A nanobody against an AraC family regulator from Pseudorhodobacter

The surface this nanobody covers is pieced together from helices, strands and loops, with exposed acidic side chains alongside hydrophobic ones. It belongs to an AraC family transcriptional regulator from Pseudorhodobacter, and our sequence may be just one domain of that protein. Every structure and every change in binding here is a computer prediction, not a measurement.

Here is the target: MFTVDVKKLRSRTLVGLAHSGDYTLLSDTYTRLFETLDARDLTDKTRQMVAIFYDNPAQVPMANLRSFAGVTAPKTVPADAPLLGITLPTGRHAVLRFTGDYAGLPAAYAYLYTEWLAKSGETLSSHPSYEVYLNSPRDTPAAELVTEICQPLI

And here is the starting nanobody: QVQLVESGGGLVQPGGSLRLSCAASGFTVSKYSFAWFRQAPGKEREGVSWLPRMFNRTTYVDSVKDRFTISRHNANNTVYLQMNMLKPEDTAIYYCAASRSLFVRRDPDSFDYWGQGTQVTVSS

Predicted starting complex, target first:
Amino acid sequence: MFTVDVKKLRSRTLVGLAHSGDYTLLSDTYTRLFETLDARDLTDKTRQMVAIFYDNPAQVPMANLRSFAGVTAPKTVPADAPLLGITLPTGRHAVLRFTGDYAGLPAAYAYLYTEWLAKSGETLSSHPSYEVYLNSPRDTPAAELVTEICQPLI
Amino acid sequence: QVQLVESGGGLVQPGGSLRLSCAASGFTVSKYSFAWFRQAPGKEREGVSWLPRMFNRTTYVDSVKDRFTISRHNANNTVYLQMNMLKPEDTAIYYCAASRSLFVRRDPDSFDYWGQGTQVTVSS
Repeated sequence: MFTVDVKKLRSRTLVGLAHSGDYTLLSDTYTRLFETLDARDLTDKTRQMVAIFYDNPAQVPMANLRSFAGVTAPKTVPADAPLLGITLPTGRHAVLRFTGDYAGLPAAYAYLYTEWLAKSGETLSSHPSYEVYLNSPRDTPAAELVTEICQPLI
Repeated sequence: QVQLVESGGGLVQPGGSLRLSCAASGFTVSKYSFAWFRQAPGKEREGVSWLPRMFNRTTYVDSVKDRFTISRHNANNTVYLQMNMLKPEDTAIYYCAASRSLFVRRDPDSFDYWGQGTQVTVSS
């Protein structure tokens, strides 16, 4: 059983790189992002990893999947090419905090979009869902990983 | 020559405070991740606090959480460990460690540079 909270979230600005294709390869795009941030001396001006997933893999072929590998940053951080700037929506979100190996995320998504949504009385917005990574497998054991699944609501 | 030099250790009463300094020479603290480790007599070296250079997101071992603060001060090329509400259990030699990695692992073997250590003793 997972816990889902409905929270009103503020708008947040991301800088990052677009990712095309297989979502399991997003880590490679994050590696390129971190290299770019390091080269520009931006590692201490960014805070939190946020990945946006635009397409449902059940409905969109793998080669056509679109996502974004981002980090939160103040608006003063430049998003010069190859970086892109994105603003996350404000407003109500369903937020599921998941602890554990990323292999457990499919069960969390299944709960969120089937059991929880059906009982909640909520309506999904057209804005994409995103994942907030509170830590990273680059320095954290898999069992200790913390991920928030964030789904904007109407 | 690349060096880390700790200072600020000493004898303090329970409930007291100390600030440890880790002065870096031969490299710039903004380009490295840092950690503080400690070793009490007869015990293994344990991690205390971590400061990755990606995001500057600090973490702490549970026993010092809310009492200790790691910080990076680029202007004087120094990393600090502010230690408040000290307890006898905090008695140890404290070591500063550095790595070029953007993220820090808890394992001491992931750190390339080490200071000599500074003694902290918490006793009445």

We number each chain sequentially, without an antibody numbering scheme. At the start, the binder's CDR1 reaches target D41. Its CDR2 lies along the stretch from target F34 to M49, with binder M54 against target F34 and T43, and binder F55 against target T46, R47, M49 and V71. CDR3 spans target F34, D38 and the region from S136 to E144. Each trial makes one substitution in the current lead, the best design so far.

We begin with S30R in CDR1, where the serine makes no lasting contact with the target. The result is a predicted gain. The arginine forms salt bridges with target D41 and D44, rests against D41 and hydrogen-bonds to its backbone. A long, positive side chain seems to suit this acidic loop, despite the like charge of target K45 nearby. R30 joins the current lead.

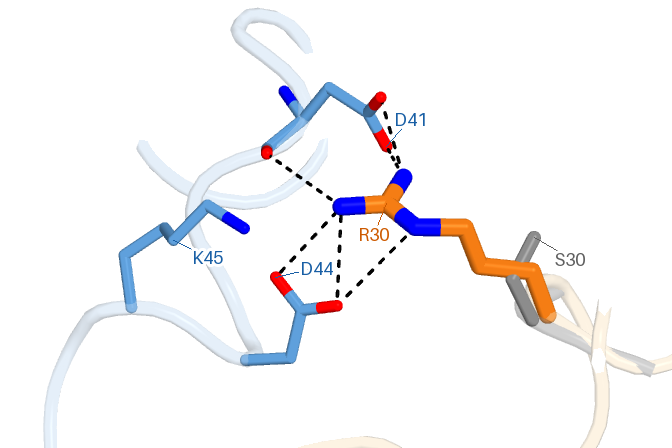
S30R beside target D41, D44 and K45, with the old side chain gray, the new one orange and the target's residues blue. Throughout, dashed lines are the polar contacts of just the one model drawn; the text follows the consensus of the predictions, so the two can differ.

Trial two is F103R in CDR3. The phenylalanine lies against target F34, S136, R138 and D139. The predicted effect is strongly negative, and the model cannot place the binder reliably. Arginine probably replaces the ring's packing poorly, and it could be repelled by target R138.

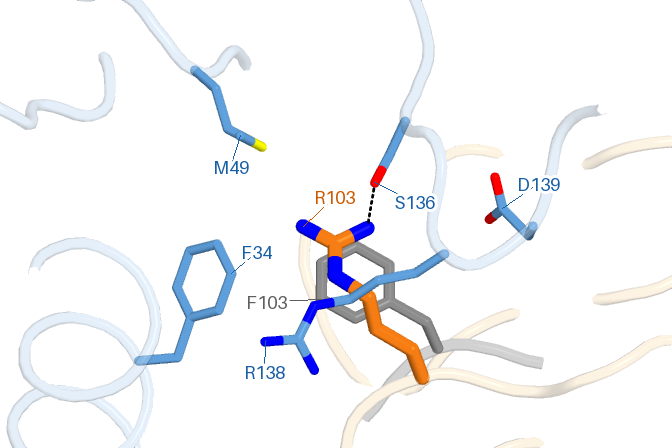
F103R with target F34, M49, S136, R138 and D139.

Further along CDR3, S110D replaces a serine that has no regular contact with the target. The prediction is essentially unchanged. The aspartate finds no partner either, and the current lead keeps its serine.

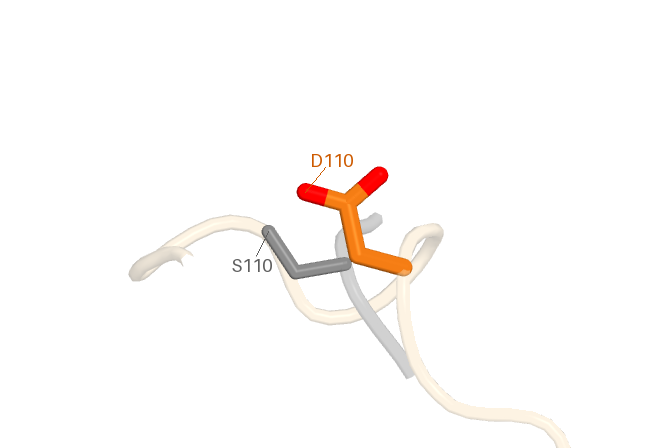
S110D, with no target residue near enough to draw.

Now take R53S in CDR2. This arginine makes a salt bridge with target D38, and a backbone hydrogen bond links it to target T43. We get a large predicted loss, with no dependable binding arrangement. Serine is short and neutral, so the missing salt bridge is a likely cause.

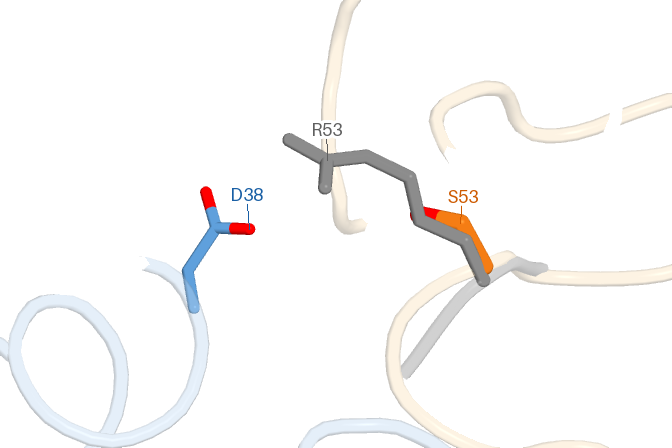
R53S laid onto the earlier design's pose, beside target D38.

D109E lengthens an acidic CDR3 side chain that does not engage the target. The predicted effect is neutral. Glutamate also stays out of contact, which presumably explains the indifference, and we keep D109.

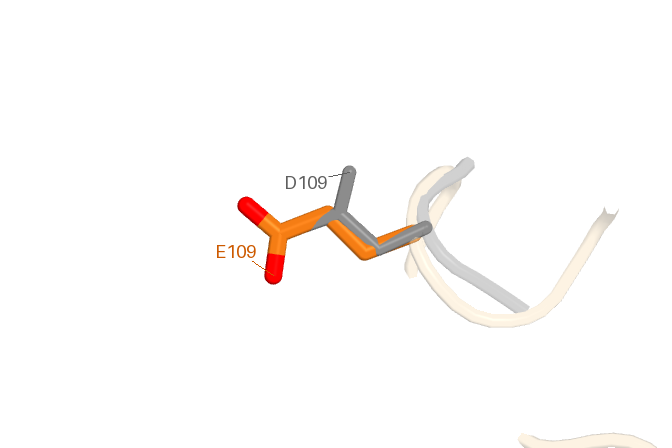
D109E, with no target residue within drawing range.

With R53N, asparagine replaces the arginine that pairs with target D38. Here the predicted loss is large, and the binder's placement becomes uncertain. Asparagine can donate hydrogen bonds, but that apparently cannot stand in for arginine's reach and charge.

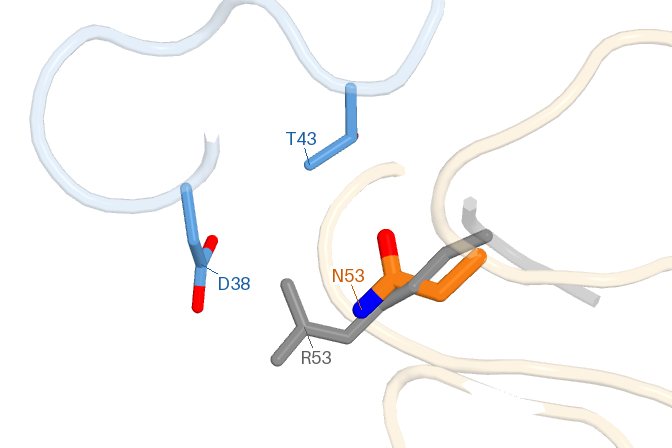
R53N overlaid on the earlier pose, with target D38 and T43.

In trial seven, F103S puts a small polar group in place of the ring lying between target F34 and the loop carrying R138. The predicted effect is sharply negative, and no convincing complex emerges. Since serine and arginine both fare badly, what they have in common, the loss of aromatic packing, is a better explanation than charge alone.

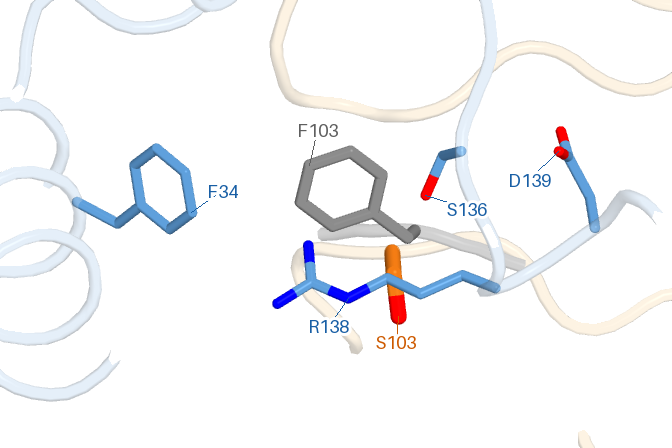
F103S among target F34, S136, R138 and D139.

R53D reverses the charge of the binder residue that bridges to target D38. A large predicted loss follows, without a trustworthy pose. In the original arrangement, aspartate would remove the salt bridge and face another acid, although the neutral replacements suggest that losing arginine is damaging enough.

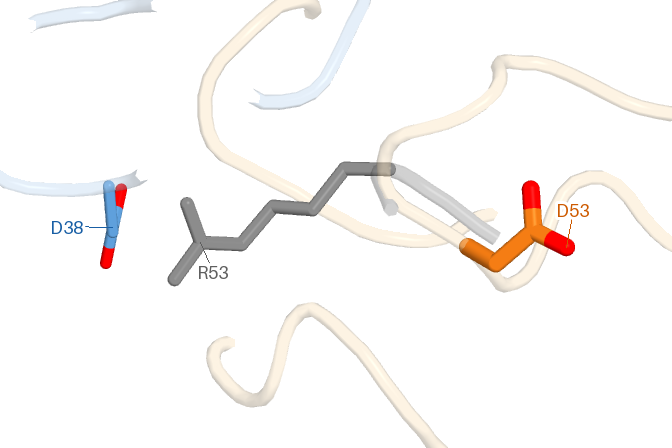
R53D superimposed on the earlier pose, near target D38.

Back in CDR1, K31H changes a lysine that forms a salt bridge with target D41. The predicted effect is very negative, and the model no longer settles on a pose. Histidine is shorter and mostly uncharged at neutral pH, so it probably cannot maintain that pairing. Binder R30, next door, does not appear to cover for it.

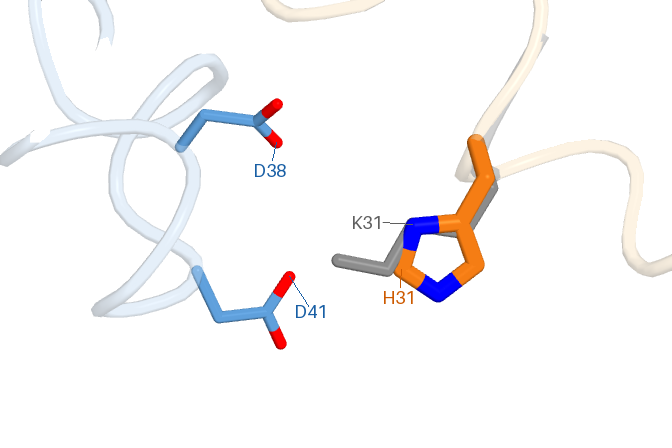
K31H laid onto the earlier pose, with target D38 and D41.

Next comes R57E in CDR2. In the current lead, this arginine hydrogen-bonds to the backbones of target R47 and L134. The outcome is a predicted loss, of ordinary size this time. Glutamate holds no lasting contact. Elsewhere in the binder, F55 picks up target F34, while F103 lets go of target D139. A plausible reason is that backbone carbonyls need a hydrogen-bond donor, which glutamate's carboxylate cannot supply.

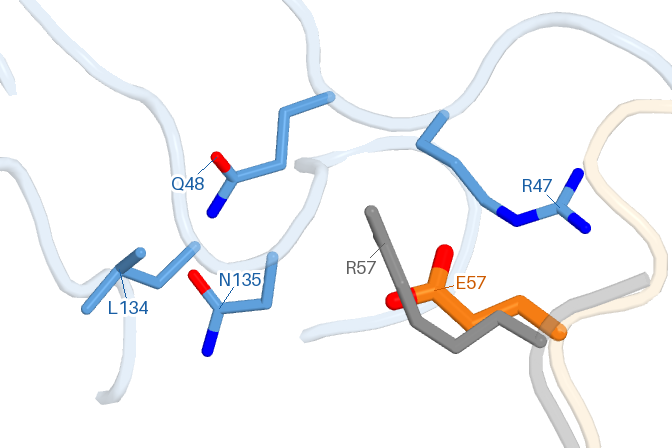
R57E near target R47, Q48, L134 and N135.

L102V shortens a CDR3 leucine that rests against target D38 in the current lead. For so modest a substitution, the predicted loss is large, and the binder's position is left in doubt. Valine is still hydrophobic, but it branches closer to the backbone and may fall short of the target's helix or alter the loop's shape.

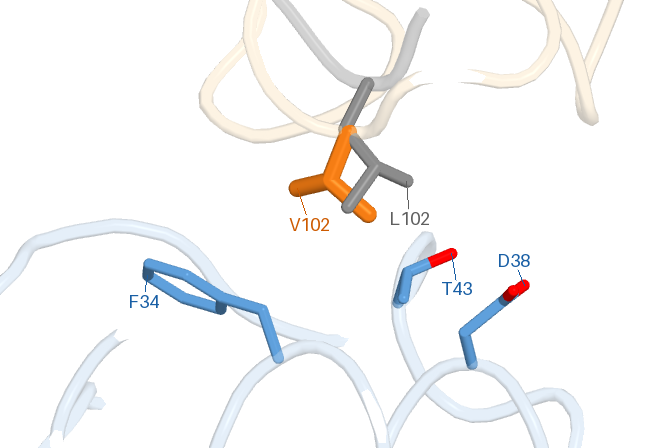
L102V with target F34, D38 and T43.

Trial twelve is R30Y, at the binder arginine that engages target D41 and D44. The predicted effect is heavily negative, with no reliable docking. Tyrosine cannot form those salt bridges. Yet the starting design holds a pose with serine here, so the ring's bulk may be an additional problem.

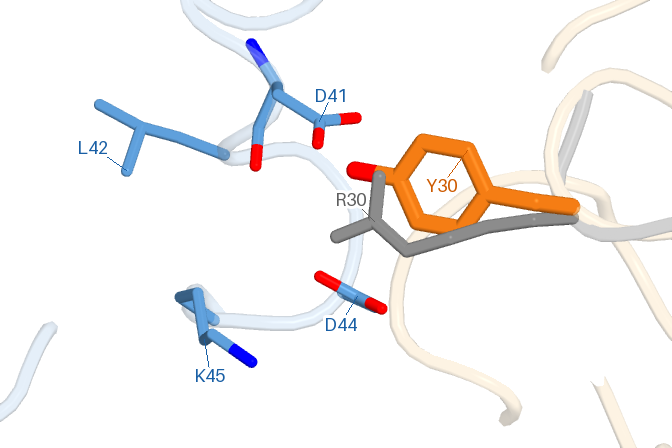
R30Y overlaid on the earlier pose, with target D41, L42, D44 and K45.

V104K replaces a CDR3 valine that only grazes target D139. The prediction hardly moves. Lysine lies against D139 but forms no salt bridge, a reminder that putting opposite charges close together does not guarantee a benefit. Valine stays.

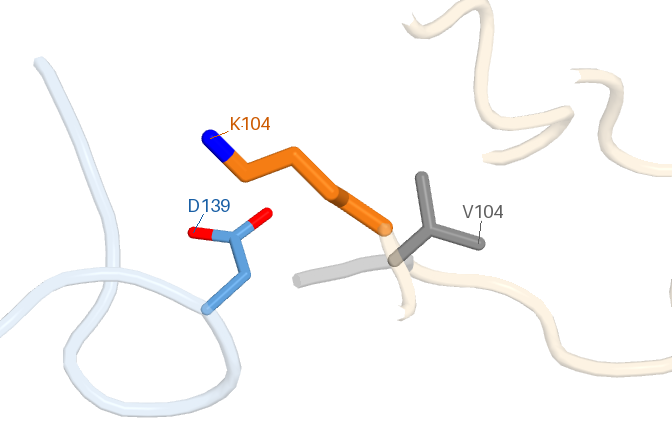
V104K beside target D139.

In CDR2, P52N replaces a proline with no persistent target contact. The predicted effect is positive. Asparagine hydrogen-bonds to target D139, and its neighbors adjust. Binder R57 gives up the backbone of target L134 and gains a salt bridge with D139, while binder F55 now also meets target F34. The benefit may come from the new donor, from the loop's freedom without proline, or from both. We carry N52 forward alongside R30.

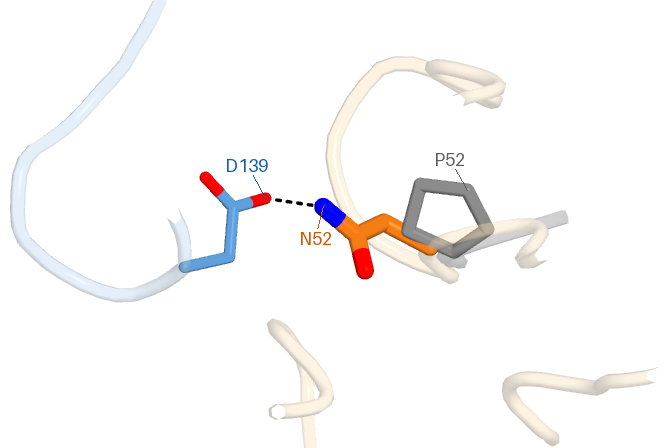
P52N beside target D139.

On this current lead, R53V places a hydrophobic side chain where arginine meets target D38. The model returns a large predicted loss and no secure pose. Like serine, asparagine and aspartate, valine lacks a long, positively charged side chain, which is probably the shared problem.

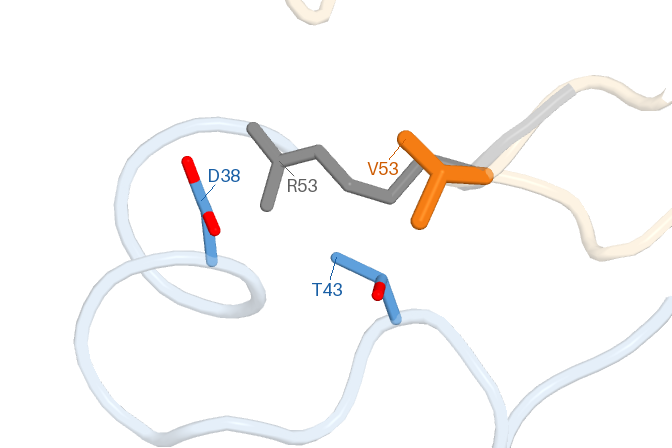
R53V superimposed on the earlier pose, with target D38 and T43.

V104L enlarges the binder valine that brushes target D139. The predicted effect is strongly negative. Leucine only skims target R138, and binder L102 gains contact with target E35. Meanwhile, binder K31 loses its salt bridge with target D41, binder N52 its hydrogen bond to target D139, and binder R57 its packing on target N135. The whole interface seems to shift. The contacts do not tell us why leucine does this when lysine, tried before P52N, is tolerated.

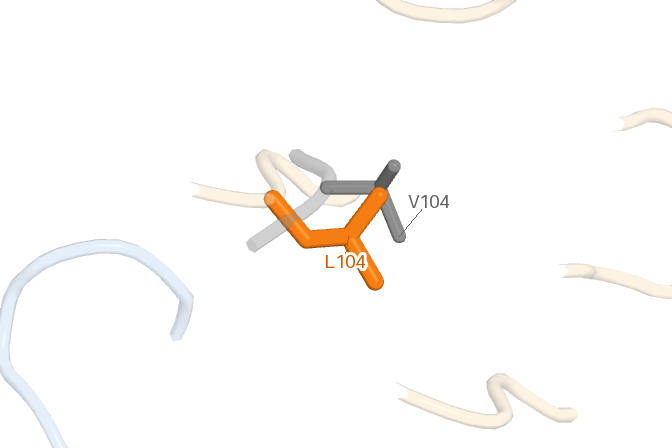
V104L, with no target residue close enough to show.

The best design overall carries S30R and P52N. It shows a large predicted gain over the start, though the modelled interface is only moderately certain.

Its sequence is: QVQLVESGGGLVQPGGSLRLSCAASGFTVRKYSFAWFRQAPGKEREGVSWLNRMFNRTTYVDSVKDRFTISRHNANNTVYLQMNMLKPEDTAIYYCAASRSLFVRRDPDSFDYWGQGTQVTVSS

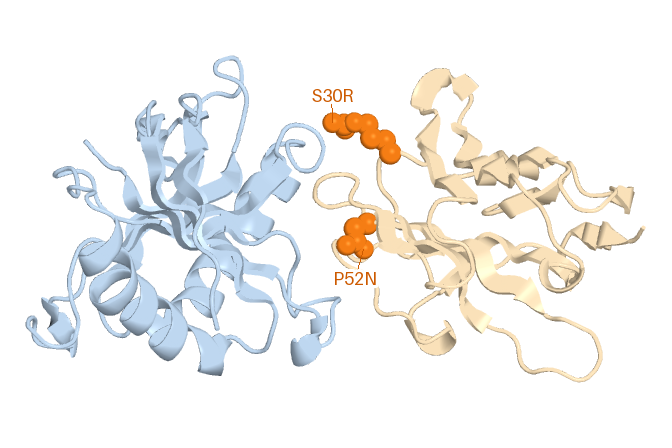
The whole final complex, with the target pale blue, the binder pale orange and the side chains that differ from the start as orange spheres.

So what does this target want? The predictions favor long, positive side chains facing its acids: binder R30 at target D41 and D44, binder K31 at target D41, and binder R53 at target D38. Target D139 is best served here by a hydrogen-bond donor at binder position 52 together with arginine at 57. They also favor hydrophobic packing around target F34, with leucine at binder position 102 and an aromatic ring at 103. Binder M54 and F55 share in that packing, and F55 makes a backbone-to-backbone hydrogen bond with target T43, but neither is tested by substitution.

On the binder, the predictions argue against removing or reversing those positive charges, shortening L102, making F103 polar or charged, and putting leucine at 104. The substitutions tried at 109 and 110, away from the target, make no appreciable difference. The predicted gains come from idle positions within reach of a target aspartate, once they are given a side chain that can bond with it.